# Proline, Tryptophan and Acid: A Nanobody at a Bromodomain Surface

The target is a bromodomain-containing protein from Poaceae, the grass family; bromodomains are best known for recognising acetylated lysine. The surface considered here poses a mixed chemical problem. Helices supply Trp27, Leu28, Leu37 and Tyr38, which are largely greasy or aromatic, along with Asp91 and Val92. Loops supply Pro87, Pro88, Gly89, Asn90, Ser157 and Ser162. A binder must cover hydrophobic surface while also answering an acidic side chain and exposed polar groups.

Target sequence: MVEIMNVSKTRLCGKILKKLMDHKGGWLFHKPVDPVLYGIPDYFDVIRNTMDLGTVKKKLTNKQYVTASEFAADVRLTFSNAMKYNPPGNDVHAVAEQLNRIFDSEWRSVVRKWSGRNPRQEQPPMKAVKAQAAINLKSAIPRGLVTCSNSLAKEPSINAMSSKVG

The binder is a nanobody, a single antibody domain that reaches its target mainly through three loops, CDR1 to CDR3. Residues are numbered sequentially along each chain as shown, not by an antibody scheme.

Starting nanobody: QVQLVESGGGLVQAGGSLRLSCAASGFTVGDGSSHWYRQAPGKEREWVAAIKRGSDDTHYADSVKGRFTISRDNAKNTVYLQMNSLKPEDTAVYYCNVFIFSDEPSLRNYWGQGTQVTVSS

Predicted complex (target, then binder):
């Protein structure tokens, strides 16, 4: 069932989004990934459809989601991209996995309120996101990072294998 | 000065073993996750193994599970890759990577220069 966005749903989505963004590791996802800044020049070769929580916030504020499911898809894409690009054992992968689990829990609760009924009307659990991330893991070699070669002059970057885990 | 230096590569017969070392200076390997990657000529770089920050939790690519072991010696500030039962398809340049993430939002991503491993059939 498609859940049409309204004022009440927008508020609940906004609360969930705030919780994710305010989480200890949430700052990783506040802005679009900048491959030059992070020294991950192959990022766009691995990640075809980018997303971040800052963009989600803008879309939510600007009423660019027709359905609540579209909001959830963008949140999930944010974290699945990070888990796809960064291999297991990398801290960005771990934070993305944790935030995805928090989102899944919050989302099921919110969807249950909107259905007001039995599980048939609930959104699917987010187990599929973990399996998707595992399937899509890739690696790449960093290319000529300009001046940021592991130096102090700029923010460290994820140079995981051409843009995956640094 | 900050650097990662790999060593231990070389030529080995199929079925043989090698141990790669990655010695760090200018930072502490235990402050981040450590990884090994490899790249064969004409192919994309491939993630091989990881050891998590602050623990002995390890992860491996399917192609090396059961044959390769990543480890870390914090006292020597060094990460290792023990490679057993080597196959010709393991031939590649192997790169060490240490990724340090901080709550005071900063990311530091360190790469070594690579060490060649060649497995003859």
């Amino acid at each position: 069932m498609v859940e049409i966005m309204n004022v009440s749903k927008t508020r609940l989505c906004g609360k969930i989004l705030k919780k994710l963004m305010d989480h200890k590791g949430g700052w990783l996802f506040h802005k679009p990934v900048d491959p030059v800044l992070y020294g991950i020049p192959d990022y766009f070769d691995v990640i075809r459809n980018t997303m971040d929580l800052g963009t989600v916030k803008k879309k939510l504020t600007n009423k660019q989601y027709v359905t609540a499911s579209e909001f959830a898809a963008d949140v999930r894409l944010t974290f699945s991209n990070a888990m796809k690009y960064n291999p297991p054992g990398n801290d960005v992968h771990a934070v993305a996995e944790q935030l995805n689990r928090i989102f899944d829990s919050e989302w099921r609760s919110v969807v249950r309120k909107w259905s007001g009924r039995n599980p048939r009307q609930e959104q699917p659990p987010m187990k599929a996101v973990k399996a998707q991330a595992a399937i899509n893991l890739k690696s790449a070699i960093p290319r000529g990072l300009v001046t940021c070669s592991n130096s102090l002059a700029k923010e460290p970057s994820i140079n995981a294998m051409s843009s995956k885990v640094g | 000065q900050v650097q990662l230096v790999e060593s231990g590569g070389g030529l080995v017969q199929a079925g043989g073993s090698l141990r790669l070392s990655c010695a760090a200076s200018g930072f502490t390997v235990g402050d981040g996750s450590s990884h090994w990657y490899r790249q064969a000529p004409g192919k994309e770089r491939e993630w091989v193994a990881a050891i998590k920050r602050g623990s002995d939790d390890t992860h491996y690519a399917d192609s090396v599970k059961g044959r390769f072991t990543i480890s870390r010696d914090n006292a020597k500030n060094t990460v290792y890759l023990q490679m057993n039962s080597l196959k010709p398809e393991d031939t590649a340049v192997y790169y060490c990577n240490v990724f340090i993430f901080s709550d005071e939002p900063s990311l530091r991503n360190y790469w070594g220069q690579g060490t060649q491993v060649t497995v003859s059939s």

In the starting model, CDR1 places Ser33 in a hydrogen bond with the backbone of target Gly89, and His35 against Asn90. In CDR2, Arg53 forms a salt bridge with Asp91 and His59 covers Pro88, which it shares with framework Trp47. CDR3 brings Phe99, Phe101, Pro105 and Leu107 to the hydrophobic surface, and framework Trp111 meets Met161. Structures and binding outcomes alike are computed by a structure prediction model; none is a laboratory measurement.

Each variant below is compared with the incumbent, the best-ranked design at that point.

## Tyrosine in place of His35, histidine in place of Arg53

The first variant changes two binder loops. His35 in CDR1 lies against target Asn90, while Arg53 in CDR2 pairs its positive charge with Asp91. The result is a large predicted loss, and the incumbent stays. Neither new side chain has a reliably modelled position. Weaker positive charge opposite Asp91 may contribute, since histidine is often neutral, but the two substitutions are not separated.

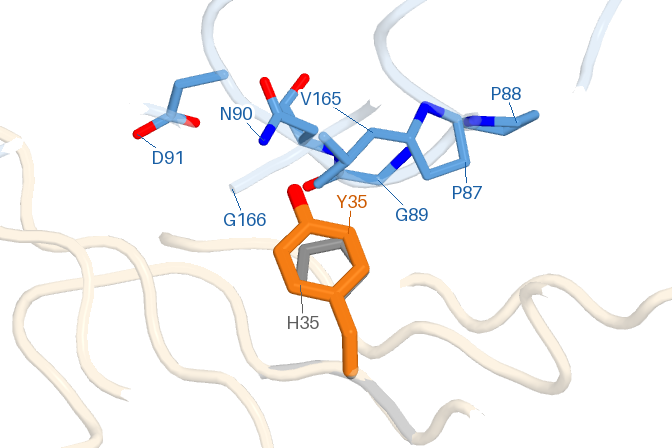
Tyrosine in place of His35, with the old side chain gray, the new one orange and target residues, including Asn90 and Asp91, blue. Here and below, any dashes link polar atoms that lie close in one sampled model; the text follows the consensus of the predictions, so the two can differ.

## Histidine in place of Phe99

Phe99 sits in CDR3, where its ring contacts target Asn90 and Val92. Histidine keeps a ring but makes it smaller and more polar. This variant is a poorer predicted binder than the incumbent, which is retained. The model offers no dependable placement for His99. A plausible reason is that histidine gives up some of the hydrophobic character that suits Val92.

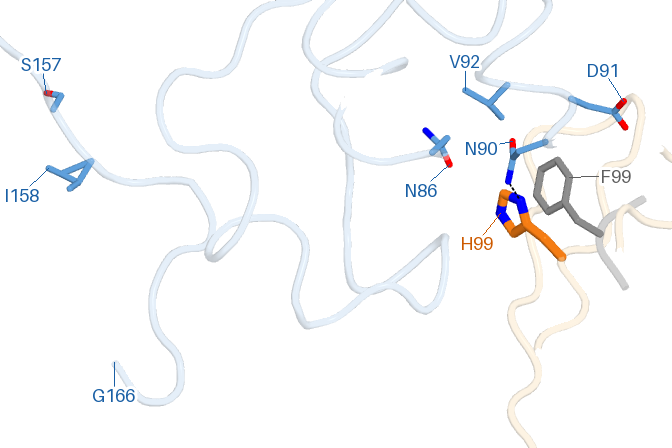
Histidine in place of Phe99, shown near target Asn90, Asp91 and Val92.

## Isoleucine in place of Ala50, asparagine in place of Pro105

Ala50, in CDR2, makes only slight contact with target Pro88 and Gly89. Pro105, in CDR3, rests against Trp27. The paired variant greatly underperforms the incumbent in silico and is set aside. Its interface is not resolved with confidence. Asparagine is more polar than proline and may suit Trp27 less well, but the added bulk of isoleucine could equally matter; the pair cannot say which.

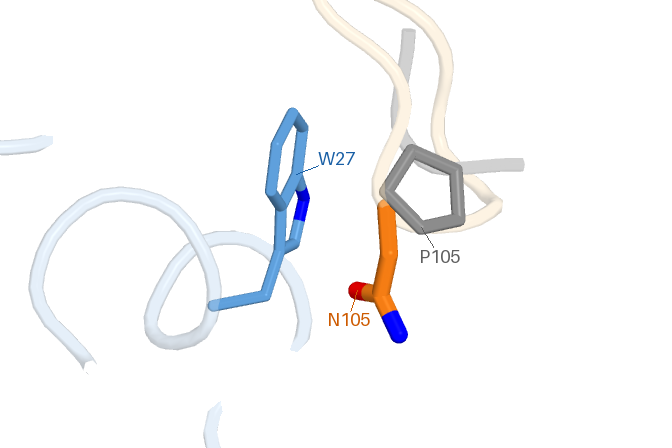
Asparagine in place of Pro105, shown beside target Trp27.

## Threonine in place of Asn109, glutamine in place of Tyr110

These neighbours lie near the end of CDR3. Asn109 grazes target Pro156, and Tyr110 has no consistent target contact in the incumbent. Even so, changing both brings a large predicted loss, and neither substitution is kept. The new residues cannot be placed reliably. The modest starting contacts do not explain so large an effect, nor do they show which position is responsible.

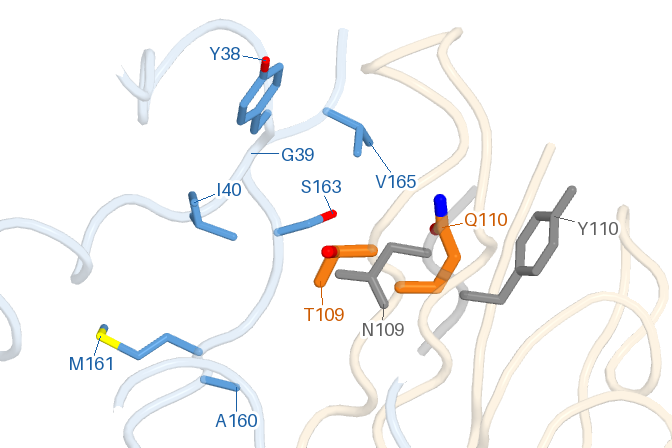
Threonine in place of Asn109 and glutamine in place of Tyr110, with target Tyr38, Ala160 and Met161 among the residues drawn.

## Methionine in place of Arg53

Here Arg53 changes alone. Its salt bridge with target Asp91 is the clearest charge pairing in the incumbent, and methionine substitutes a long but uncharged side chain. A predicted loss follows, so arginine remains. No trustworthy pose emerges for Met53. The likely reason is simple: methionine can fill space, but it cannot supply the positive charge that complements an acid.

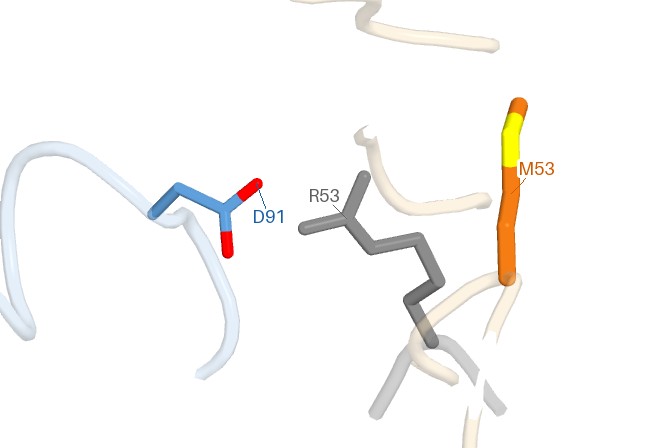
Methionine in place of Arg53, shown opposite target Asp91.

## Asparagine in place of Gly30, leucine in place of Phe101

Gly30, in CDR1, has no consistent target contact. Phe101, in CDR3, reaches Trp27, Leu28, Asp91 and Val95 of the target. With both substitutions, the variant outperforms the incumbent in silico and becomes the new incumbent, so Asn30 and Leu101 are carried forward.

The modelled pose shifts. Leu101 still meets Trp27, Leu28 and Asp91 but gives up Val95, while Asn30 remains without a consistent contact. A smaller hydrophobic side chain may fit this crowded spot better, although this comparison alone cannot divide the gain between the two changes.

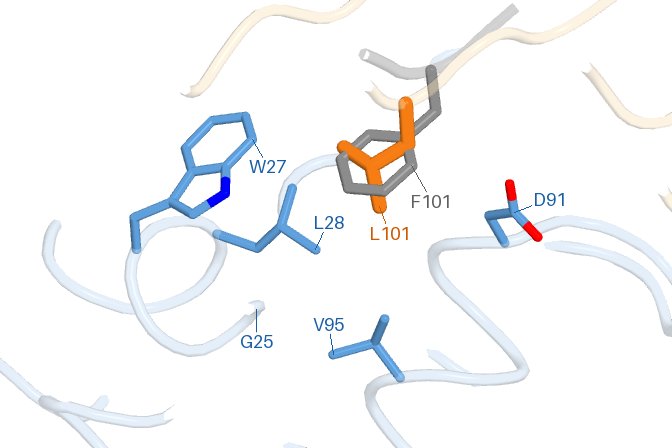
Leucine in place of Phe101, shown among target Trp27, Leu28, Asp91 and Val95.

## Tyrosine in place of Ser33, methionine in place of Tyr110

Ser33, in CDR1, uses its side chain to hydrogen-bond with the backbone of target Gly89. In the shifted pose of the incumbent, Tyr110 of CDR3 now contacts Ala160. Replacing both produces a large predicted loss, and the incumbent stands. Neither replacement settles into a credible modelled position. Tyrosine is far larger than serine and may crowd the Gly89 region, but the change at Tyr110 leaves that inference open.

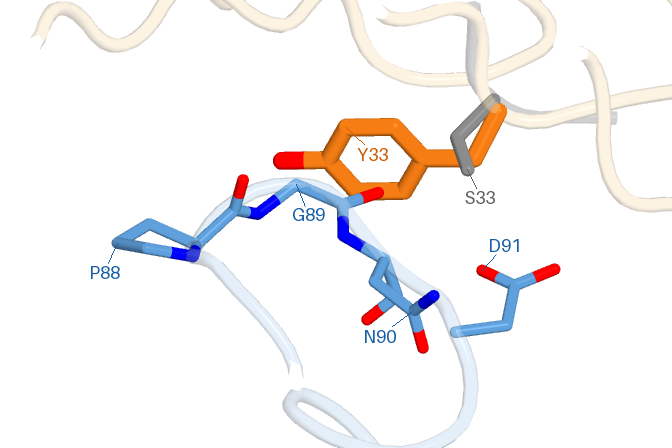
Tyrosine in place of Ser33, shown near target Pro88, Gly89, Asn90 and Asp91.

## Arginine in place of Phe99, phenylalanine in place of Leu107

Both residues belong to CDR3. Phe99 contacts target Asn90, Asp91 and Val92 in the incumbent, and Leu107 lies against Tyr38. The double variant is a much poorer predicted binder and is not adopted. Contacts for the new residues remain uncertain. Arginine could in principle answer Asp91, yet it replaces a hydrophobic ring next to Val92, which may be costly. The simultaneous change at Leu107 prevents a firm assignment.

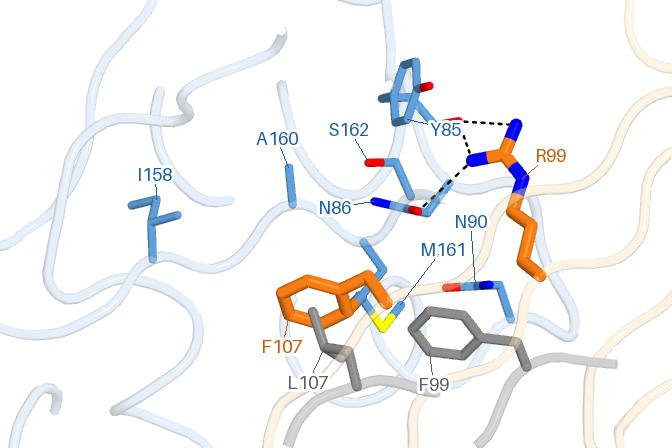
Arginine in place of Phe99 and phenylalanine in place of Leu107, with target Asn90, Ala160 and Met161 among the residues drawn.

## Histidine in place of Lys52

Lys52, in CDR2, lies over target Gly89. Histidine is shorter and less reliably charged. This single substitution brings a large predicted loss, and lysine is retained.

The new contacts look respectable: His52 still touches Gly89 and adds a hydrogen bond to Asp91, though the whole pose shifts. The listed contacts therefore do not explain the result. An extra hydrogen bond in a model is not, by itself, evidence of a better predicted interface.

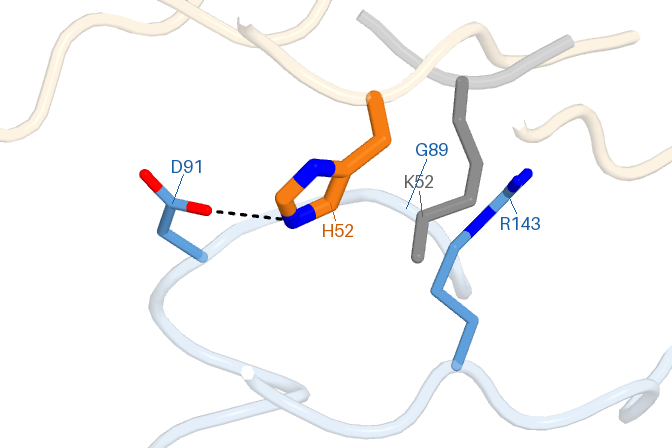
Histidine in place of Lys52, shown near target Gly89 and Asp91.

## Phenylalanine in place of Leu101

This variant restores the original phenylalanine at position 101 of CDR3 while keeping Asn30. In the incumbent, Leu101 contacts target Trp27, Leu28 and Asp91. The reversal greatly underperforms the incumbent in silico, so leucine stays.

Phe101 keeps those three contacts and recovers Val95, but the pose moves. More contact does not mean a better prediction here; the larger ring may simply fit less well. The comparison also shows that Asn30 without Leu101 does not reproduce the incumbent's standing.

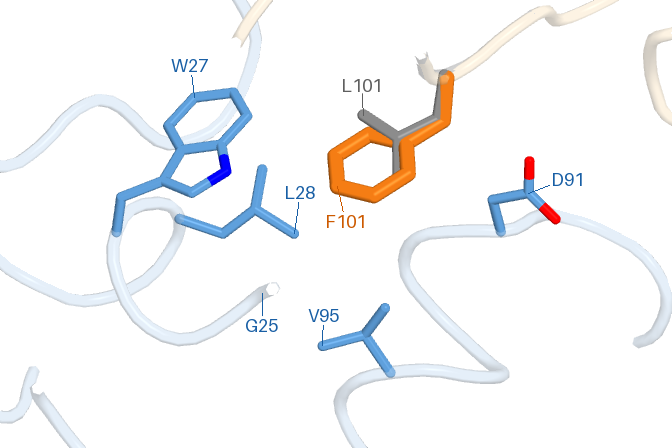
Phenylalanine in place of Leu101, shown among target Trp27, Leu28, Asp91 and Val95.

## Threonine in place of Ser33, tryptophan in place of Tyr110

Threonine retains the hydroxyl group of Ser33, which hydrogen-bonds to the backbone of target Gly89, but adds a methyl group. Tryptophan enlarges the aromatic side chain at Tyr110, which contacts Ala160. Together they give a large predicted loss, and both are declined. The model does not define their contacts dependably. Having a hydroxyl is evidently not enough to rescue this pair; extra bulk at either position is a possible reason.

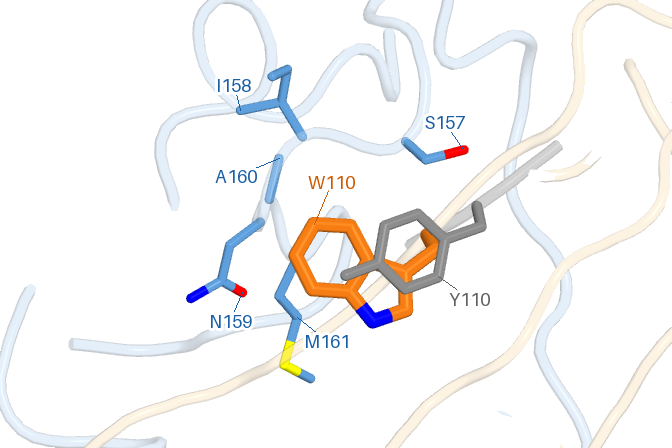
Tryptophan in place of Tyr110, shown near target Ser157, Ala160 and Met161.

## Isoleucine in place of Asn30, phenylalanine in place of Ile100

Neither Asn30 in CDR1 nor Ile100 in CDR3 has a consistent target contact in the incumbent. Changing both nevertheless yields a predicted loss, and the incumbent is unchanged. The new residues also lack consistent contacts. The pose shifts, however, and Ser33 loses its hydrogen bond to the backbone of Gly89. That lost polar contact may contribute, but the responsible substitution cannot be identified.

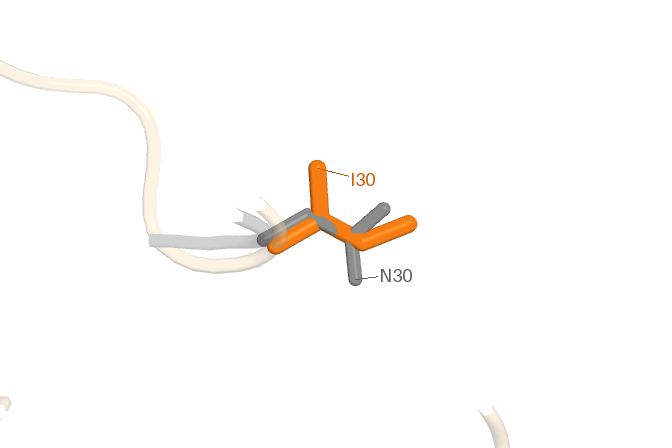
Isoleucine in place of Asn30, with no target residue close enough to be drawn.

## Aspartate in place of Arg53 and Ser106

Two aspartates enter together. One replaces Arg53 of CDR2, which is paired with target Asp91; the other replaces Ser106 of CDR3, which lightly touches Trp27. The variant is a far poorer predicted binder, and neither aspartate is kept. No reliable interface is modelled. Placing a negative charge opposite Asp91 would be expected to cause repulsion, though the second aspartate may also contribute.

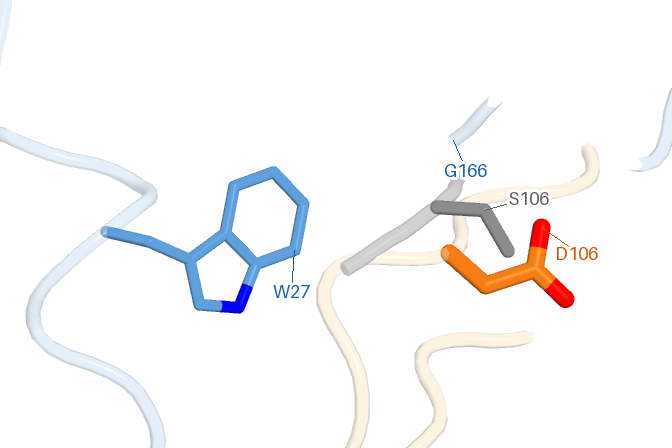
Aspartate in place of Ser106, shown near target Trp27 and Gly166.

## Tryptophan in place of Arg108

Arg108, in CDR3, lies against target Ala160. Tryptophan exchanges its charge for a broad aromatic surface. The substitution brings a predicted gain on its own, and this variant becomes the incumbent with Trp108 in place.

The pose shifts so that Trp108 covers Leu28. Pro105 moves from Trp27 to Tyr38, and Leu101 also leaves Trp27. A large hydrophobic side chain suits Leu28, which may outweigh the contacts given up at Trp27.

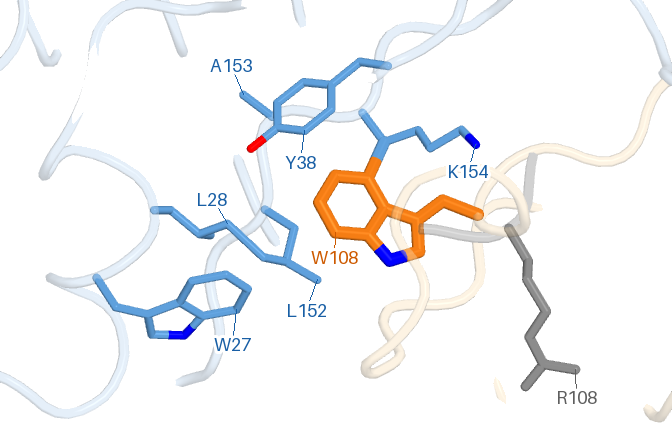
Tryptophan in place of Arg108, shown with target Trp27, Leu28 and Tyr38 among the residues drawn.

## Arginine in place of Leu101

Leu101 now contacts target Asp91. Arginine brings a positive charge towards that acid, but it also replaces a compact hydrophobic residue with a long, charged one. The outcome is a large predicted loss, and Leu101 remains. Arg101 has no well-defined modelled contact. Opposite charge alone evidently does not secure a favourable prediction at this position; the size and polarity of arginine may be poorly accommodated.

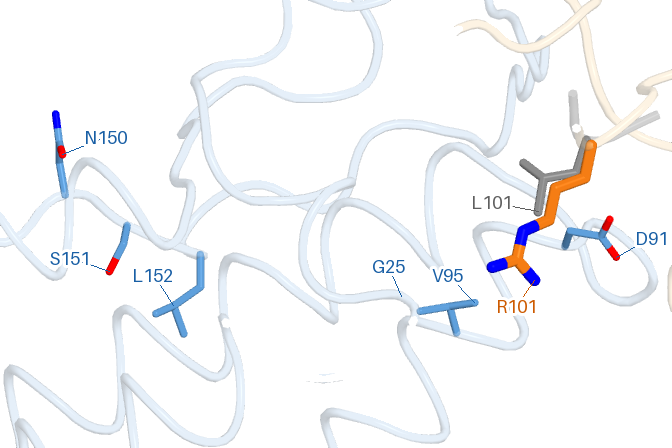
Arginine in place of Leu101, shown near target Asp91, Val95 and Asn150.

## Glutamine in place of Ser106

Ser106, in CDR3, only grazes target Leu37. Glutamine is longer while remaining polar and uncharged. The single substitution makes a much poorer predicted binder, so serine is retained.

Gln106 lightly touches Trp27, Asn150 and Lys164. Around it the pose shifts: Leu101 and Pro105 return to Trp27, while Pro105 leaves Tyr38. The longer side chain may disturb the arrangement of CDR3, even though it touches more target residues.

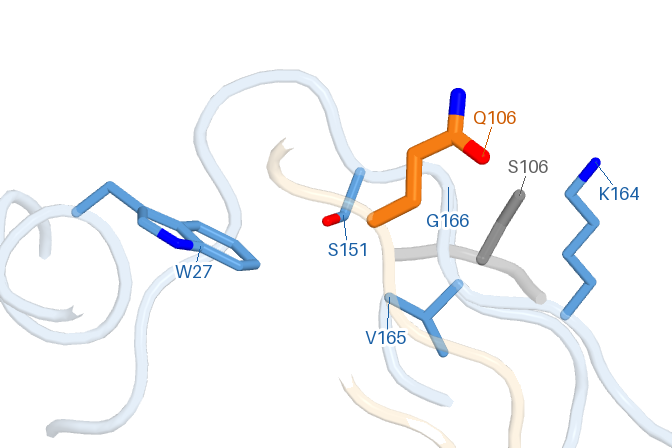
Glutamine in place of Ser106, shown near target Trp27 and Lys164.

## Isoleucine in place of Asn97

Asn97 lies at the beginning of CDR3 and has no consistent target contact. Isoleucine replaces its polar side chain with a hydrophobic one. The variant falls far below the incumbent in predicted binding, and asparagine stays. Ile97 makes no consistent contact either, while the shifted pose brings Leu101 back to Trp27. These contacts do not account for the loss; an indirect effect on the loop is possible.

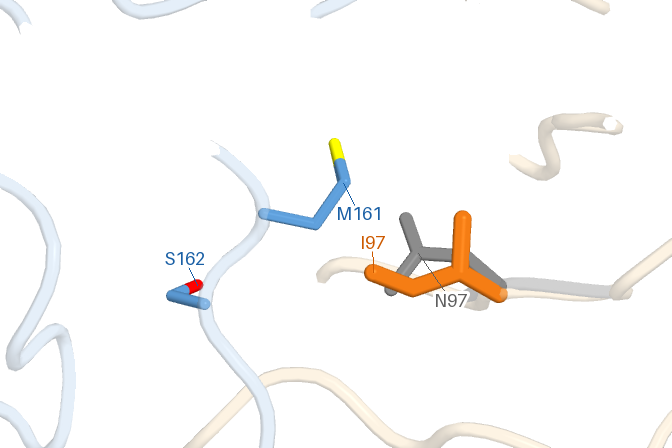
Isoleucine in place of Asn97, shown near target Met161 and Ser162.

## Lysine in place of Arg53, valine in place of Leu101

Both substitutions are conservative. Lysine preserves the positive charge that Arg53 directs at target Asp91, and valine preserves hydrophobic character where Leu101 contacts the same acid. Even so, the pair gives a large predicted loss, and the incumbent is kept.

Lys53 maintains the salt bridge, and Val101 touches both Trp27 and Asp91, but in a different overall pose. Valine's smaller side chain may fill the site less well than leucine's; the pairing prevents a firm conclusion.

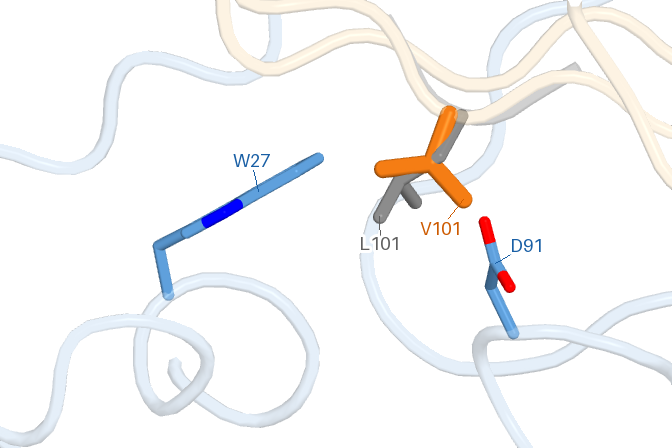
Valine in place of Leu101, shown near target Trp27 and Asp91.

## The best design

The best design overall carries Asn30, Leu101 and Trp108. Its predicted gain over the starting nanobody is large, although its modelled interface carries only moderate confidence.

Final nanobody: QVQLVESGGGLVQAGGSLRLSCAASGFTVNDGSSHWYRQAPGKEREWVAAIKRGSDDTHYADSVKGRFTISRDNAKNTVYLQMNSLKPEDTAVYYCNVFILSDEPSLWNYWGQGTQVTVSS

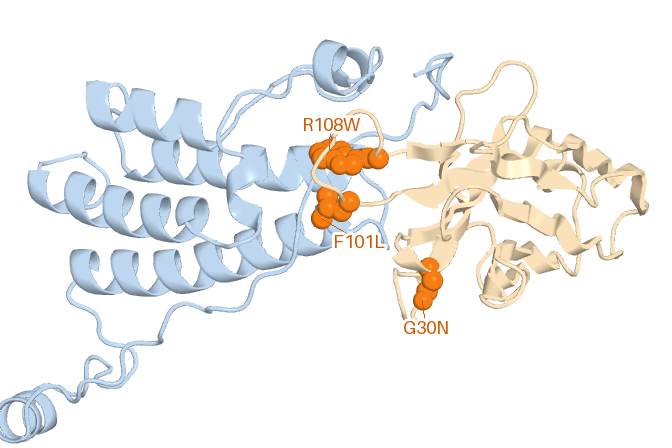
The whole complex, with the target pale blue, the nanobody pale orange and the side chains that differ from the start shown as orange spheres.

## What this target wants from a binder

The predictions favor a division of labour. At binder position 53, they favor arginine facing target Asp91. Methionine, tested alone, loses ground; histidine and aspartate also fare badly, though alongside other changes. Lysine keeps the salt bridge, but its own effect remains unresolved.

Position 101 favors a medium-sized hydrophobic side chain, specifically leucine. Phenylalanine and arginine each do much worse alone, while valine fails in a pair. Position 99 favors phenylalanine near Asn90 and Val92: histidine is poorer alone, and arginine is poorer in combination. At position 108, tryptophan over Leu28 is predicted to improve on arginine.

The CDR2 position 52 favors lysine beside Gly89, even though histidine appears to gain a contact. Small serine is the safer choice at position 106, where glutamine does much worse alone. Serine is also prudent at 33 and proline at 105, but alternatives there were tested only in pairs. His35, Trp47 and His59 complete the modelled contacts around Asn90 and the two prolines; Trp47 and His59 were not varied, so their preferred chemistry remains untested.

The predictions advise against removing positive charge opposite Asp91, adding bulk to close-fitting CDR3 positions without testing it, or judging a substitution by its contact list alone. Asn97 adds a further caution: a residue with no consistent target contact can still matter greatly to the predicted result.